Our target is a DNA helicase from Weissella, or possibly one domain of it, and our binder is a minibinder of 75 residues. Every structure and outcome here is computed, and none rests on a binding measurement.

The target sequence: MQLTQTYRSTQQITDYSKAILINGAQIDAFEREGDKPVVKILPSQDKMVEATLMQLVANDEADETTAIITKTLADAEVAYEALRERADVTIIRTENQRLVPGTIIVPAYLAKGLEFDAVIMWDASEGVYHGDDERQLVYTIASRAMHQLTVLAVTSLTPLLAEVDERLYEKG

The starting design: NSHRLYRLFRMFFRILDGLIRDGDYREAYEFLINFLEKLRRRARRFDDEEYERYRDIYDELLRLAEELEEIIRRQ

Structure prediction before any mutation:
Amino acid sequence: MQLTQTYRSTQQITDYSKAILINGAQIDAFEREGDKPVVKILPSQDKMVEATLMQLVANDEADETTAIITKTLADAEVAYEALRERADVTIIRTENQRLVPGTIIVPAYLAKGLEFDAVIMWDASEGVYHGDDERQLVYTIASRAMHQLTVLAVTSLTPLLAEVDERLYEKG
Amino acid sequence: NSHRLYRLFRMFFRILDGLIRDGDYREAYEFLINFLEKLRRRARRFDDEEYERYRDIYDELLRLAEELEEIIRRQ
């Protein structure tokens, strides 16, 4: 309880993340202030790749980590192939891989229980995340971010995030 | 660490060049202005070699920002 309490995410990221869950109001963070999550809807995958690269430049800080989190391992492979020749990225494919400083690409199921200085939620598009049974998954991805959360979607944002109060994030 | 700074510059310039080639001048300008602010924050911790490199690049980036602003104004 109070003796083991640690802060992990900013108030803004916590408020955004709990808004994803139905009945998430019981998730409280007495956390430090920070920037709101940024949500960008891009017209194509190429533009999403470009936005990702721009965000990697913005996130580049000494001794800080950025995770590009995808829904599936197959999606992580797509992201890796799109980014590998333009940025220094490491793809995580198994639980046994060591996390390194810098930027990693990781599917959501391997990101559980981990936290990163910055998270880029890759392809948070309607065609990717669309069922109510995926709310917990989307929450899990968003709540991996400690300082900075960027949500990128192609064409249209998943309904699971589109319903979040617009006051809780910035449009990029 | 000067290797990290040079990699950051390389990645930044590749992105900026791409935006300009695509005609995305407003996005390029915003990206550039944000990068300049990031560099100013980091410059307080640069060693002498990093600071000399930063100073040279900073002037080039200011000129680019002026050029982009002019292009945007004419559209």

The binder lays its first two helices against a target helix and the neighboring loops. In the middle, binder L8, M11, F12, I15, L19, F31 and F35 cover a hydrophobic patch made of target L53, M54, L56, V57 and A87.

Charges surround this patch. At one end, binder R4, K38, R41 and R42 meet target D60 and E61, while binder R7 pairs with target D88. At the other, binder D24 pairs with target K47, and binder D22 and E27 sit near the similarly charged target E50.

## Lysine at 24

We begin with D24→K, in the loop between the first two helices, and it scores below the starting design. The aspartate forms a salt bridge with target K47, whereas the lysine variant has no reliable placement on the target. Turning an attraction into a repulsion is the likely cause.

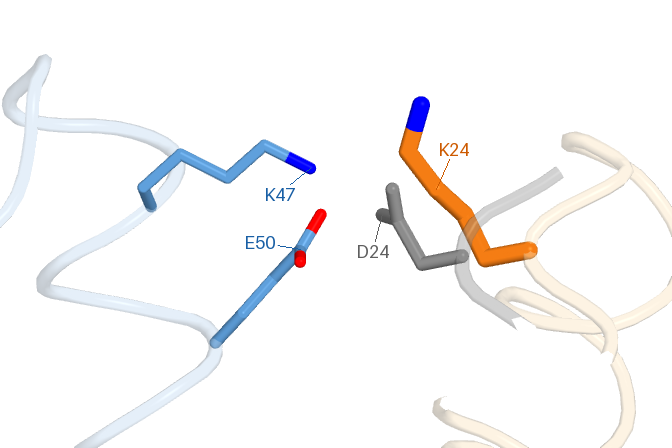
D24→K beside target K47 and E50, with the old side chain in gray, the new one in orange and target residues in blue. These views use one predicted model apiece and draw its polar contacts as dashes; the discussion ignores those that don't recur across predictions.

## Alanine at 70

E70→A scores about level with the starting design and is not kept. This position lies in the third helix, and neither side chain makes steady contact with the target.

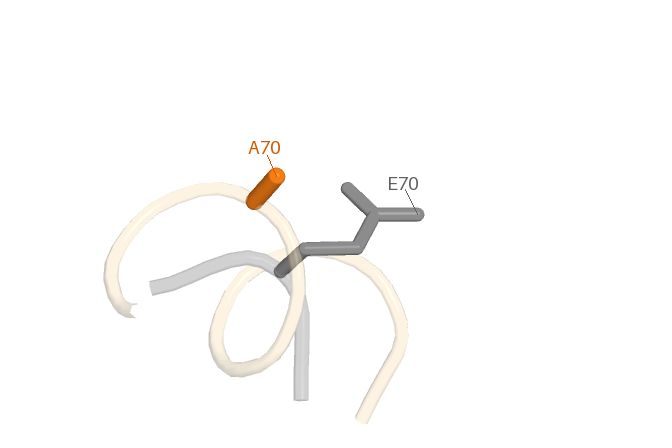
E70→A, with no target residue near enough to be drawn.

## Lysine at 18

G18→K, in the first helix, outperforms the starting design in silico. Glycine has no steady contact, but lysine reaches over and rests against target E50. A positive charge plausibly suits this acidic corner, and lysine also favors a helix more than glycine does. We carry K18 forward.

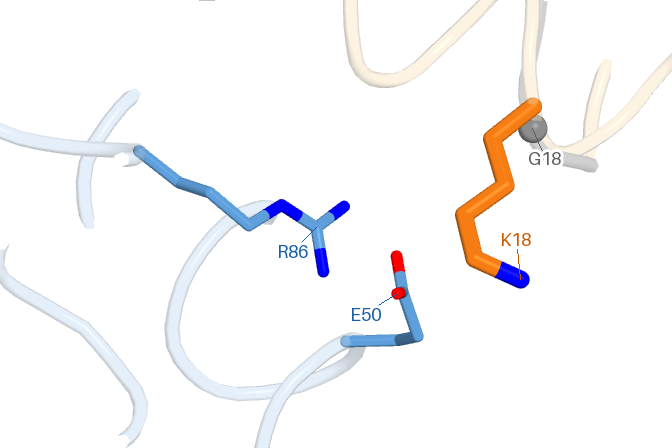
G18→K with target E50 and R86.

## Glutamate at 38

With K38→E, in the second helix, the variant scores far below the best design so far. The lysine lies against target A58 and D60, hydrogen bonds to their backbones and forms a salt bridge with target E61. With glutamate, no dependable pose emerges. A carboxylate cannot donate those hydrogen bonds, and it probably repels the acidic loop as well.

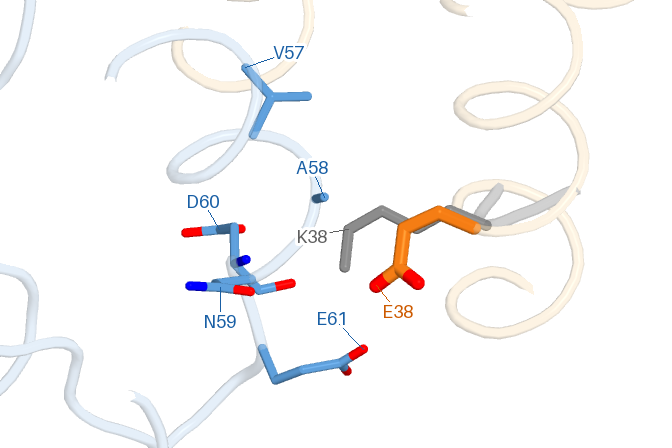
K38→E, laid onto the earlier design's pose, with target V57, A58, N59, D60 and E61.

## Positions 12, 14 and 19

F12→M/R14→H/L19→M, all in the first helix, underperforms in silico. Where F12 sits against target V57, methionine only grazes it. H14 turns a faint contact into a hydrogen bond with the backbone of target E85 and packing against target R86. M19 keeps the leucine's contact with target M54 and adds target E50.

Elsewhere, binder M11 loses target L53 and binder K18 loses target E50. Looser central packing may outweigh the new contacts at the rim, but we cannot single out one substitution.

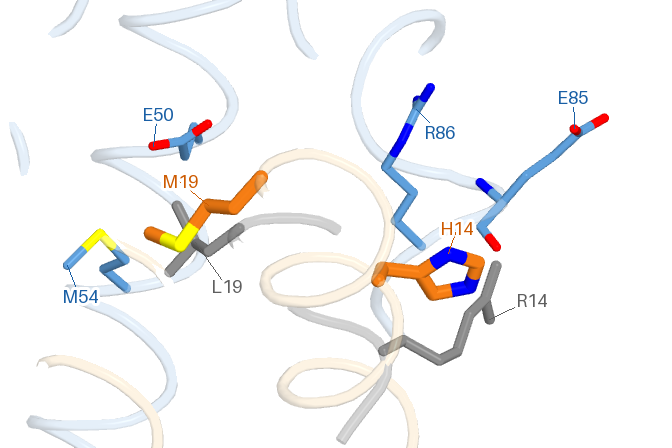
R14→H and L19→M with target E50, M54, E85 and R86.

## Leucine at 31

F31→L, in the second helix, falls far below the best design so far. Leucine still touches target M54 and V57, just as phenylalanine does, so we have to look at its neighbors. Binder M11, I15 and K18 lose their contacts with target L53, M54 and E50, respectively, and binder D22 and D24 now lie close to the negative charge of target E50. This suggests that the large ring helps seat the whole binding face.

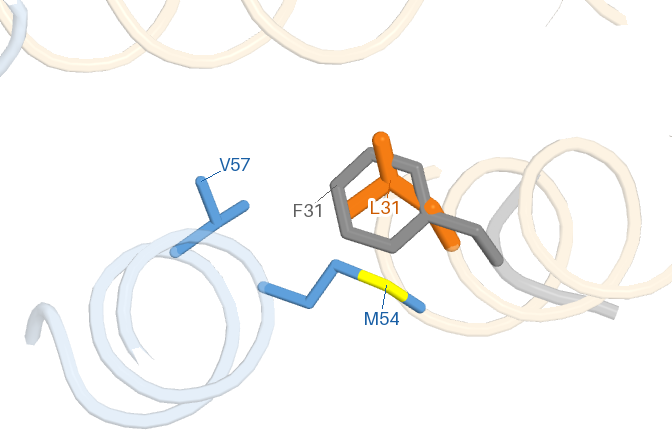
F31→L with target M54 and V57.

## Proline at 18

K18→P underperforms in silico by a wide margin. The contact with target E50 disappears, and binder M11 leaves target L53. Binder E27 gains a salt bridge with target K47 but also comes close to target E50. Proline lacks the backbone hydrogen that a helix needs, so it probably distorts the first helix besides removing a useful side chain.

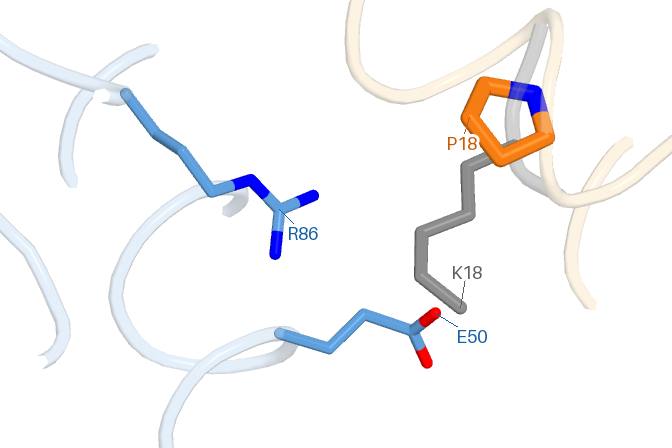
K18→P with target E50 and R86.

## Methionine at 24

Back in the loop, D24→M scores below the best design so far. Methionine makes no steady contact, so the salt bridge with target K47 is gone, and binder E27 also comes off target M54. Both a positive and a neutral replacement have now lost ground, which points to the value of a negative charge here.

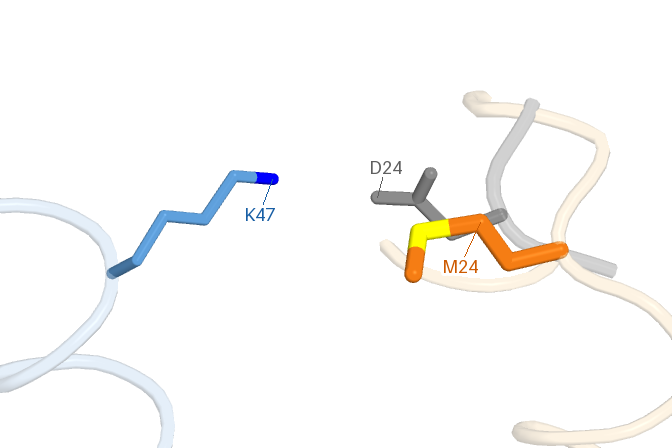
D24→M with target K47.

## Leucine at 15

I15→L, in the first helix, scores above the best design so far. Leucine keeps the isoleucine's packing against target L53 and M54 and extends it to target E50, while binder K18 goes from resting on E50 to forming a salt bridge with it.

The gain comes even though binder M11 loses target L53 and binder D22 and D24 approach target E50. Leucine branches farther from the backbone, which may suit both the helix and this surface. L15 joins K18 in the design.

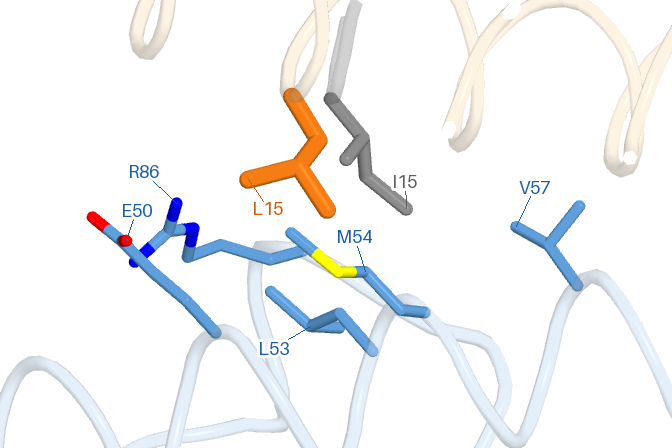
I15→L with target E50, L53, M54, V57 and R86.

## Positions 12, 15 and 38

For F12→V/L15→G/K38→W, the score is far below the best design so far, and the binder finds no convincing pose. Valine shortens a side chain that only brushes target V57 at this stage. Glycine removes the packing on target E50, L53 and M54, and tryptophan gives up the charge that pairs with target E61. The last two look costly, although their effects cannot be separated.

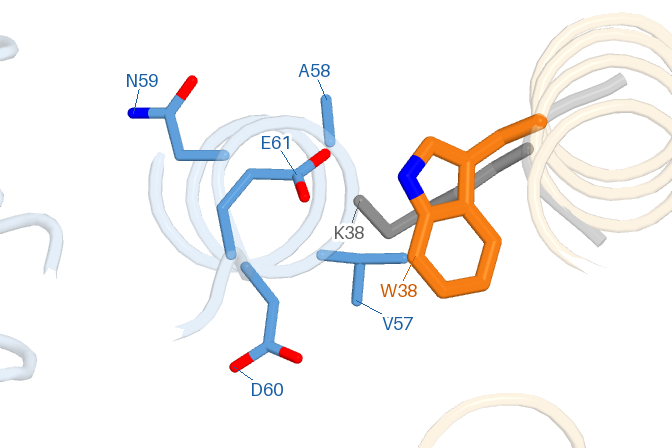
K38→W, laid onto the earlier design's pose, with target V57, A58, N59, D60 and E61.

## Leucine at 35

F35→L, in the second helix, leaves the score essentially unchanged, and we stay with phenylalanine. The ring presses on target V57, whereas leucine hardly reaches it. The same substitution is costly one turn away at 31, so two phenylalanines touching the same target residue need not matter equally.

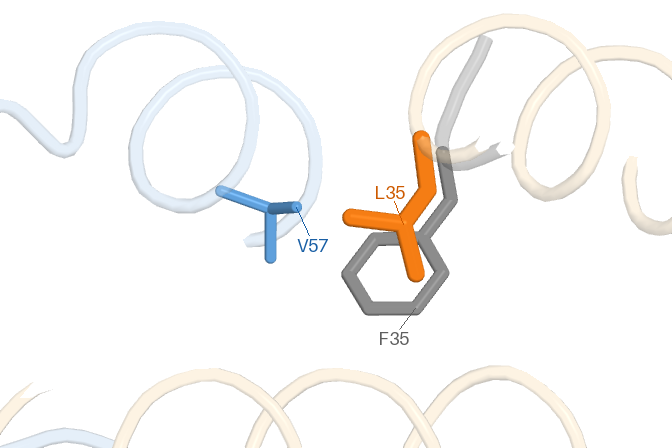
F35→L with target V57.

## Methionine at 8

The variant with L8→M, in the first helix, underperforms in silico. Leucine spans target V57 and D60, while methionine keeps only D60. The lost contact is the hydrophobic one, suggesting that a branched side chain fills this spot better than a slender, flexible one.

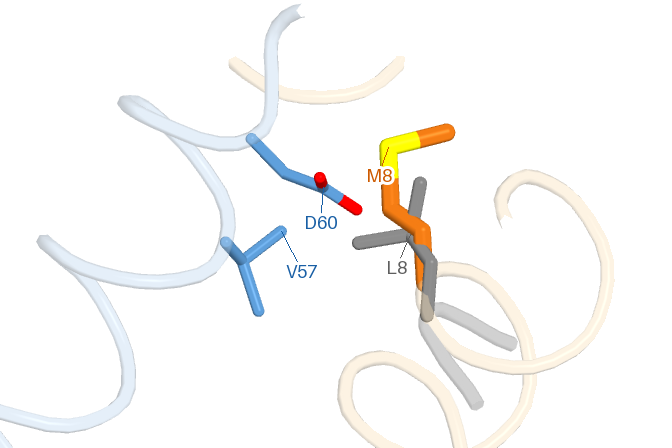
L8→M with target V57 and D60.

## Positions 15, 19 and 31

L15→F/L19→F/F31→L scores far below the best design so far. All three original residues touch target M54, and afterward the binder cannot be placed with confidence. The two new rings may crowd that area, but F31→L has already caused a large drop alone, so they need not be to blame.

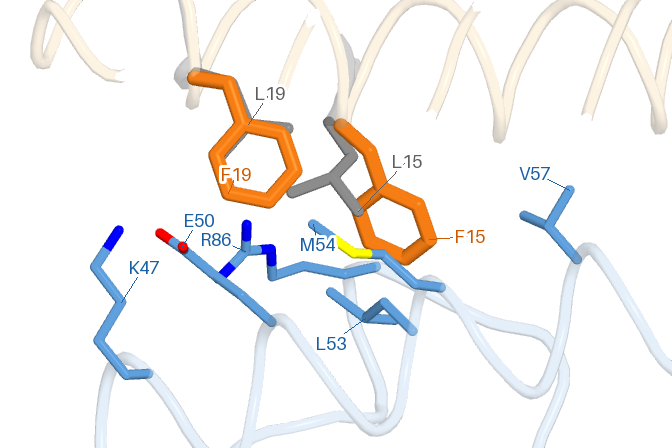
L15→F and L19→F, laid onto the earlier design's pose, with target K47, E50, L53, M54, V57 and R86.

## Glutamine at 42

R42→Q, in the second helix, outperforms the best design so far in silico. Arginine forms a salt bridge with target D60 and a hydrogen bond to its backbone. Glutamine gives up the bridge, keeps the backbone bond and adds a hydrogen bond to target E61. Binder M11 also regains target L53.

With binder R4, K38 and R41 already supplying positive charge, a shorter, neutral side chain may simply fit this loop better. We keep Q42.

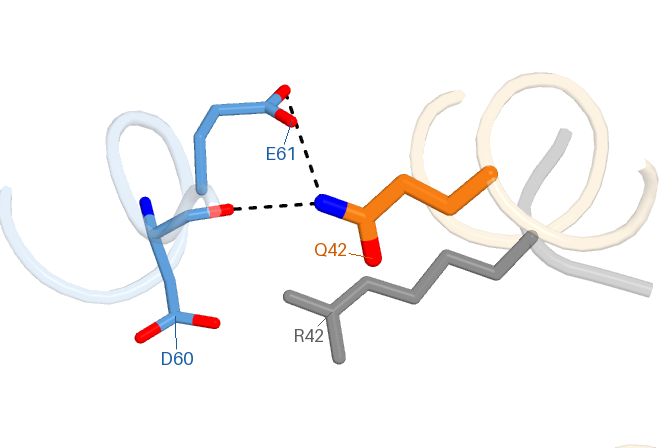
R42→Q with target D60 and E61.

## Positions 8, 35 and 42

L8→A/F35→L/Q42→S underperforms heavily in silico, leaving no trustworthy pose. Every side chain shrinks: L8 and F35 had covered target V57, and Q42 had hydrogen bonded to target D60 and E61. Since F35→L alone makes little difference, the cost probably comes from the other two or from thinning the whole region at once.

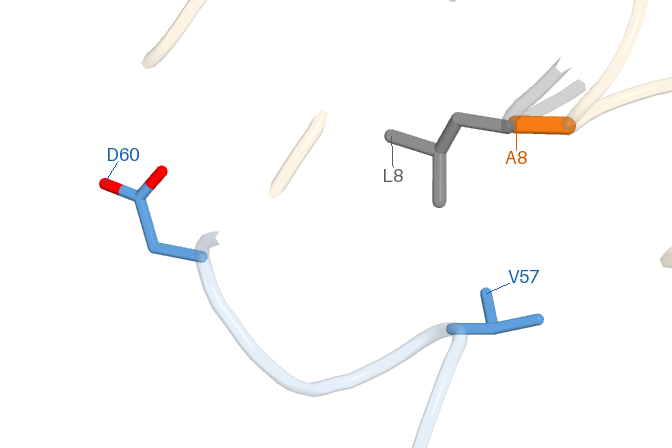
L8→A with target V57 and D60.

## Tyrosine at 15

L15→Y puts the score far below the best design so far. Leucine nestles against target E50, L53 and M54, but tyrosine yields no credible placement. Its rigid ring and polar hydroxyl are probably too much for this space. The variants with glycine or phenylalanine here agree with a preference for a medium-sized aliphatic residue, though they carry other substitutions too.

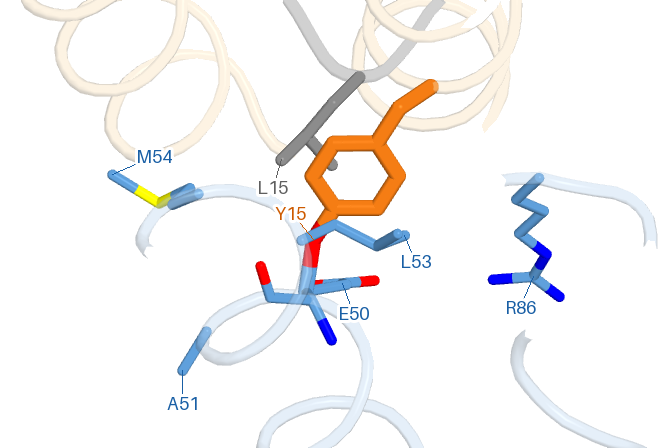
L15→Y with target E50, A51, L53, M54 and R86.

## Positions 9, 24 and 27

Together, F9→Y/D24→E/E27→T score above the best design so far. Position 9, in the first helix, has no steady target contact before or after. E24 preserves the salt bridge with target K47 and remains near target E50. In the second helix, E27 had both paired with K47 and sat close to E50, while T27 packs against target M54 instead.

Binder M11 loses target L53, and binder L19 loosens from target M54. One fewer negative charge near target E50 could explain the gain, but no variant isolates it. All three substitutions go forward.

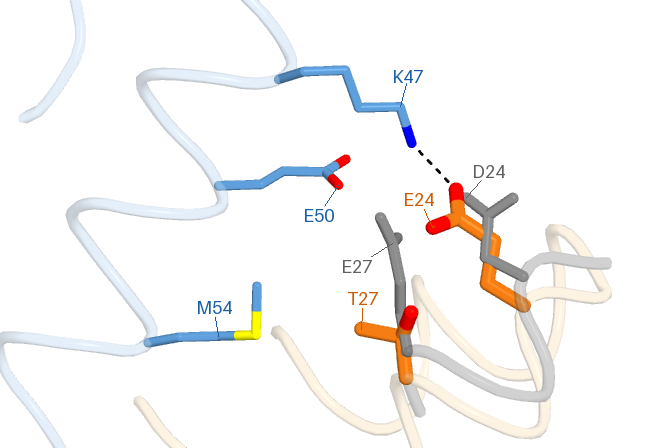
D24→E and E27→T with target K47, E50 and M54.

## Positions 12, 19 and 24

With F12→Y/L19→Y/E24→L, the design scores far below the best so far and has no well-defined pose. Position 12 gains a hydroxyl beside the hydrophobic target V57, and position 19 gains bulk where leucine only skims target E50 and M54. Leucine at 24 cannot pair with target K47, which echoes the earlier losses at that position, but the tyrosines may contribute too.

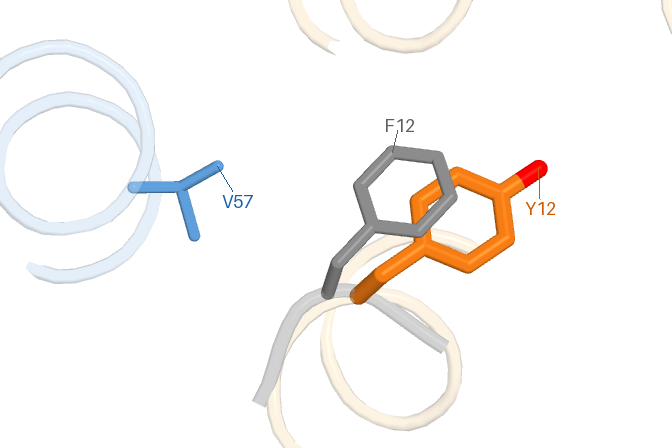
F12→Y, laid onto the earlier design's pose, with target V57.

## The resulting design

The best design overall carries F9→Y/I15→L/G18→K/D24→E/E27→T/R42→Q. It scores far above the starting design, and its interface is predicted with confidence.

Its sequence: NSHRLYRLYRMFFRLLDKLIRDGEYRTAYEFLINFLEKLRRQARRFDDEEYERYRDIYDELLRLAEELEEIIRRQ

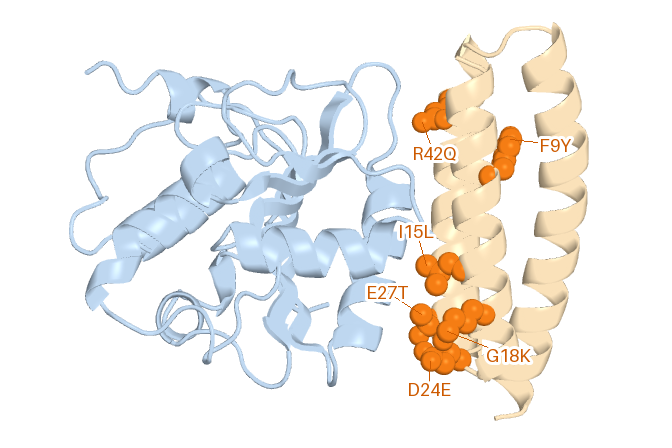
The whole final complex, with the target in pale blue, the binder in pale orange and the side chains that differ from the start as orange spheres.

So what does this target want? The predictions favor close hydrophobic packing over target L53, M54 and V57, with binder leucines at 8 and 15 and phenylalanine at 31. Binder M11 and F12 complete that surface, though neither is varied alone, and position 35 also accepts leucine.

At the loop holding target D60 and E61, they favor lysine at binder position 38 and glutamine at 42, alongside the untested R4 and R41. At the other end, they favor lysine at 18 facing target E50 and an acidic residue at 24 facing target K47. Threonine at 27 belongs to a favorable combination.

They weigh against glutamate at 38, removing the negative charge at 24, proline at 18, tyrosine at 15, methionine at 8, leucine at 31, and shrinking several interface side chains at once.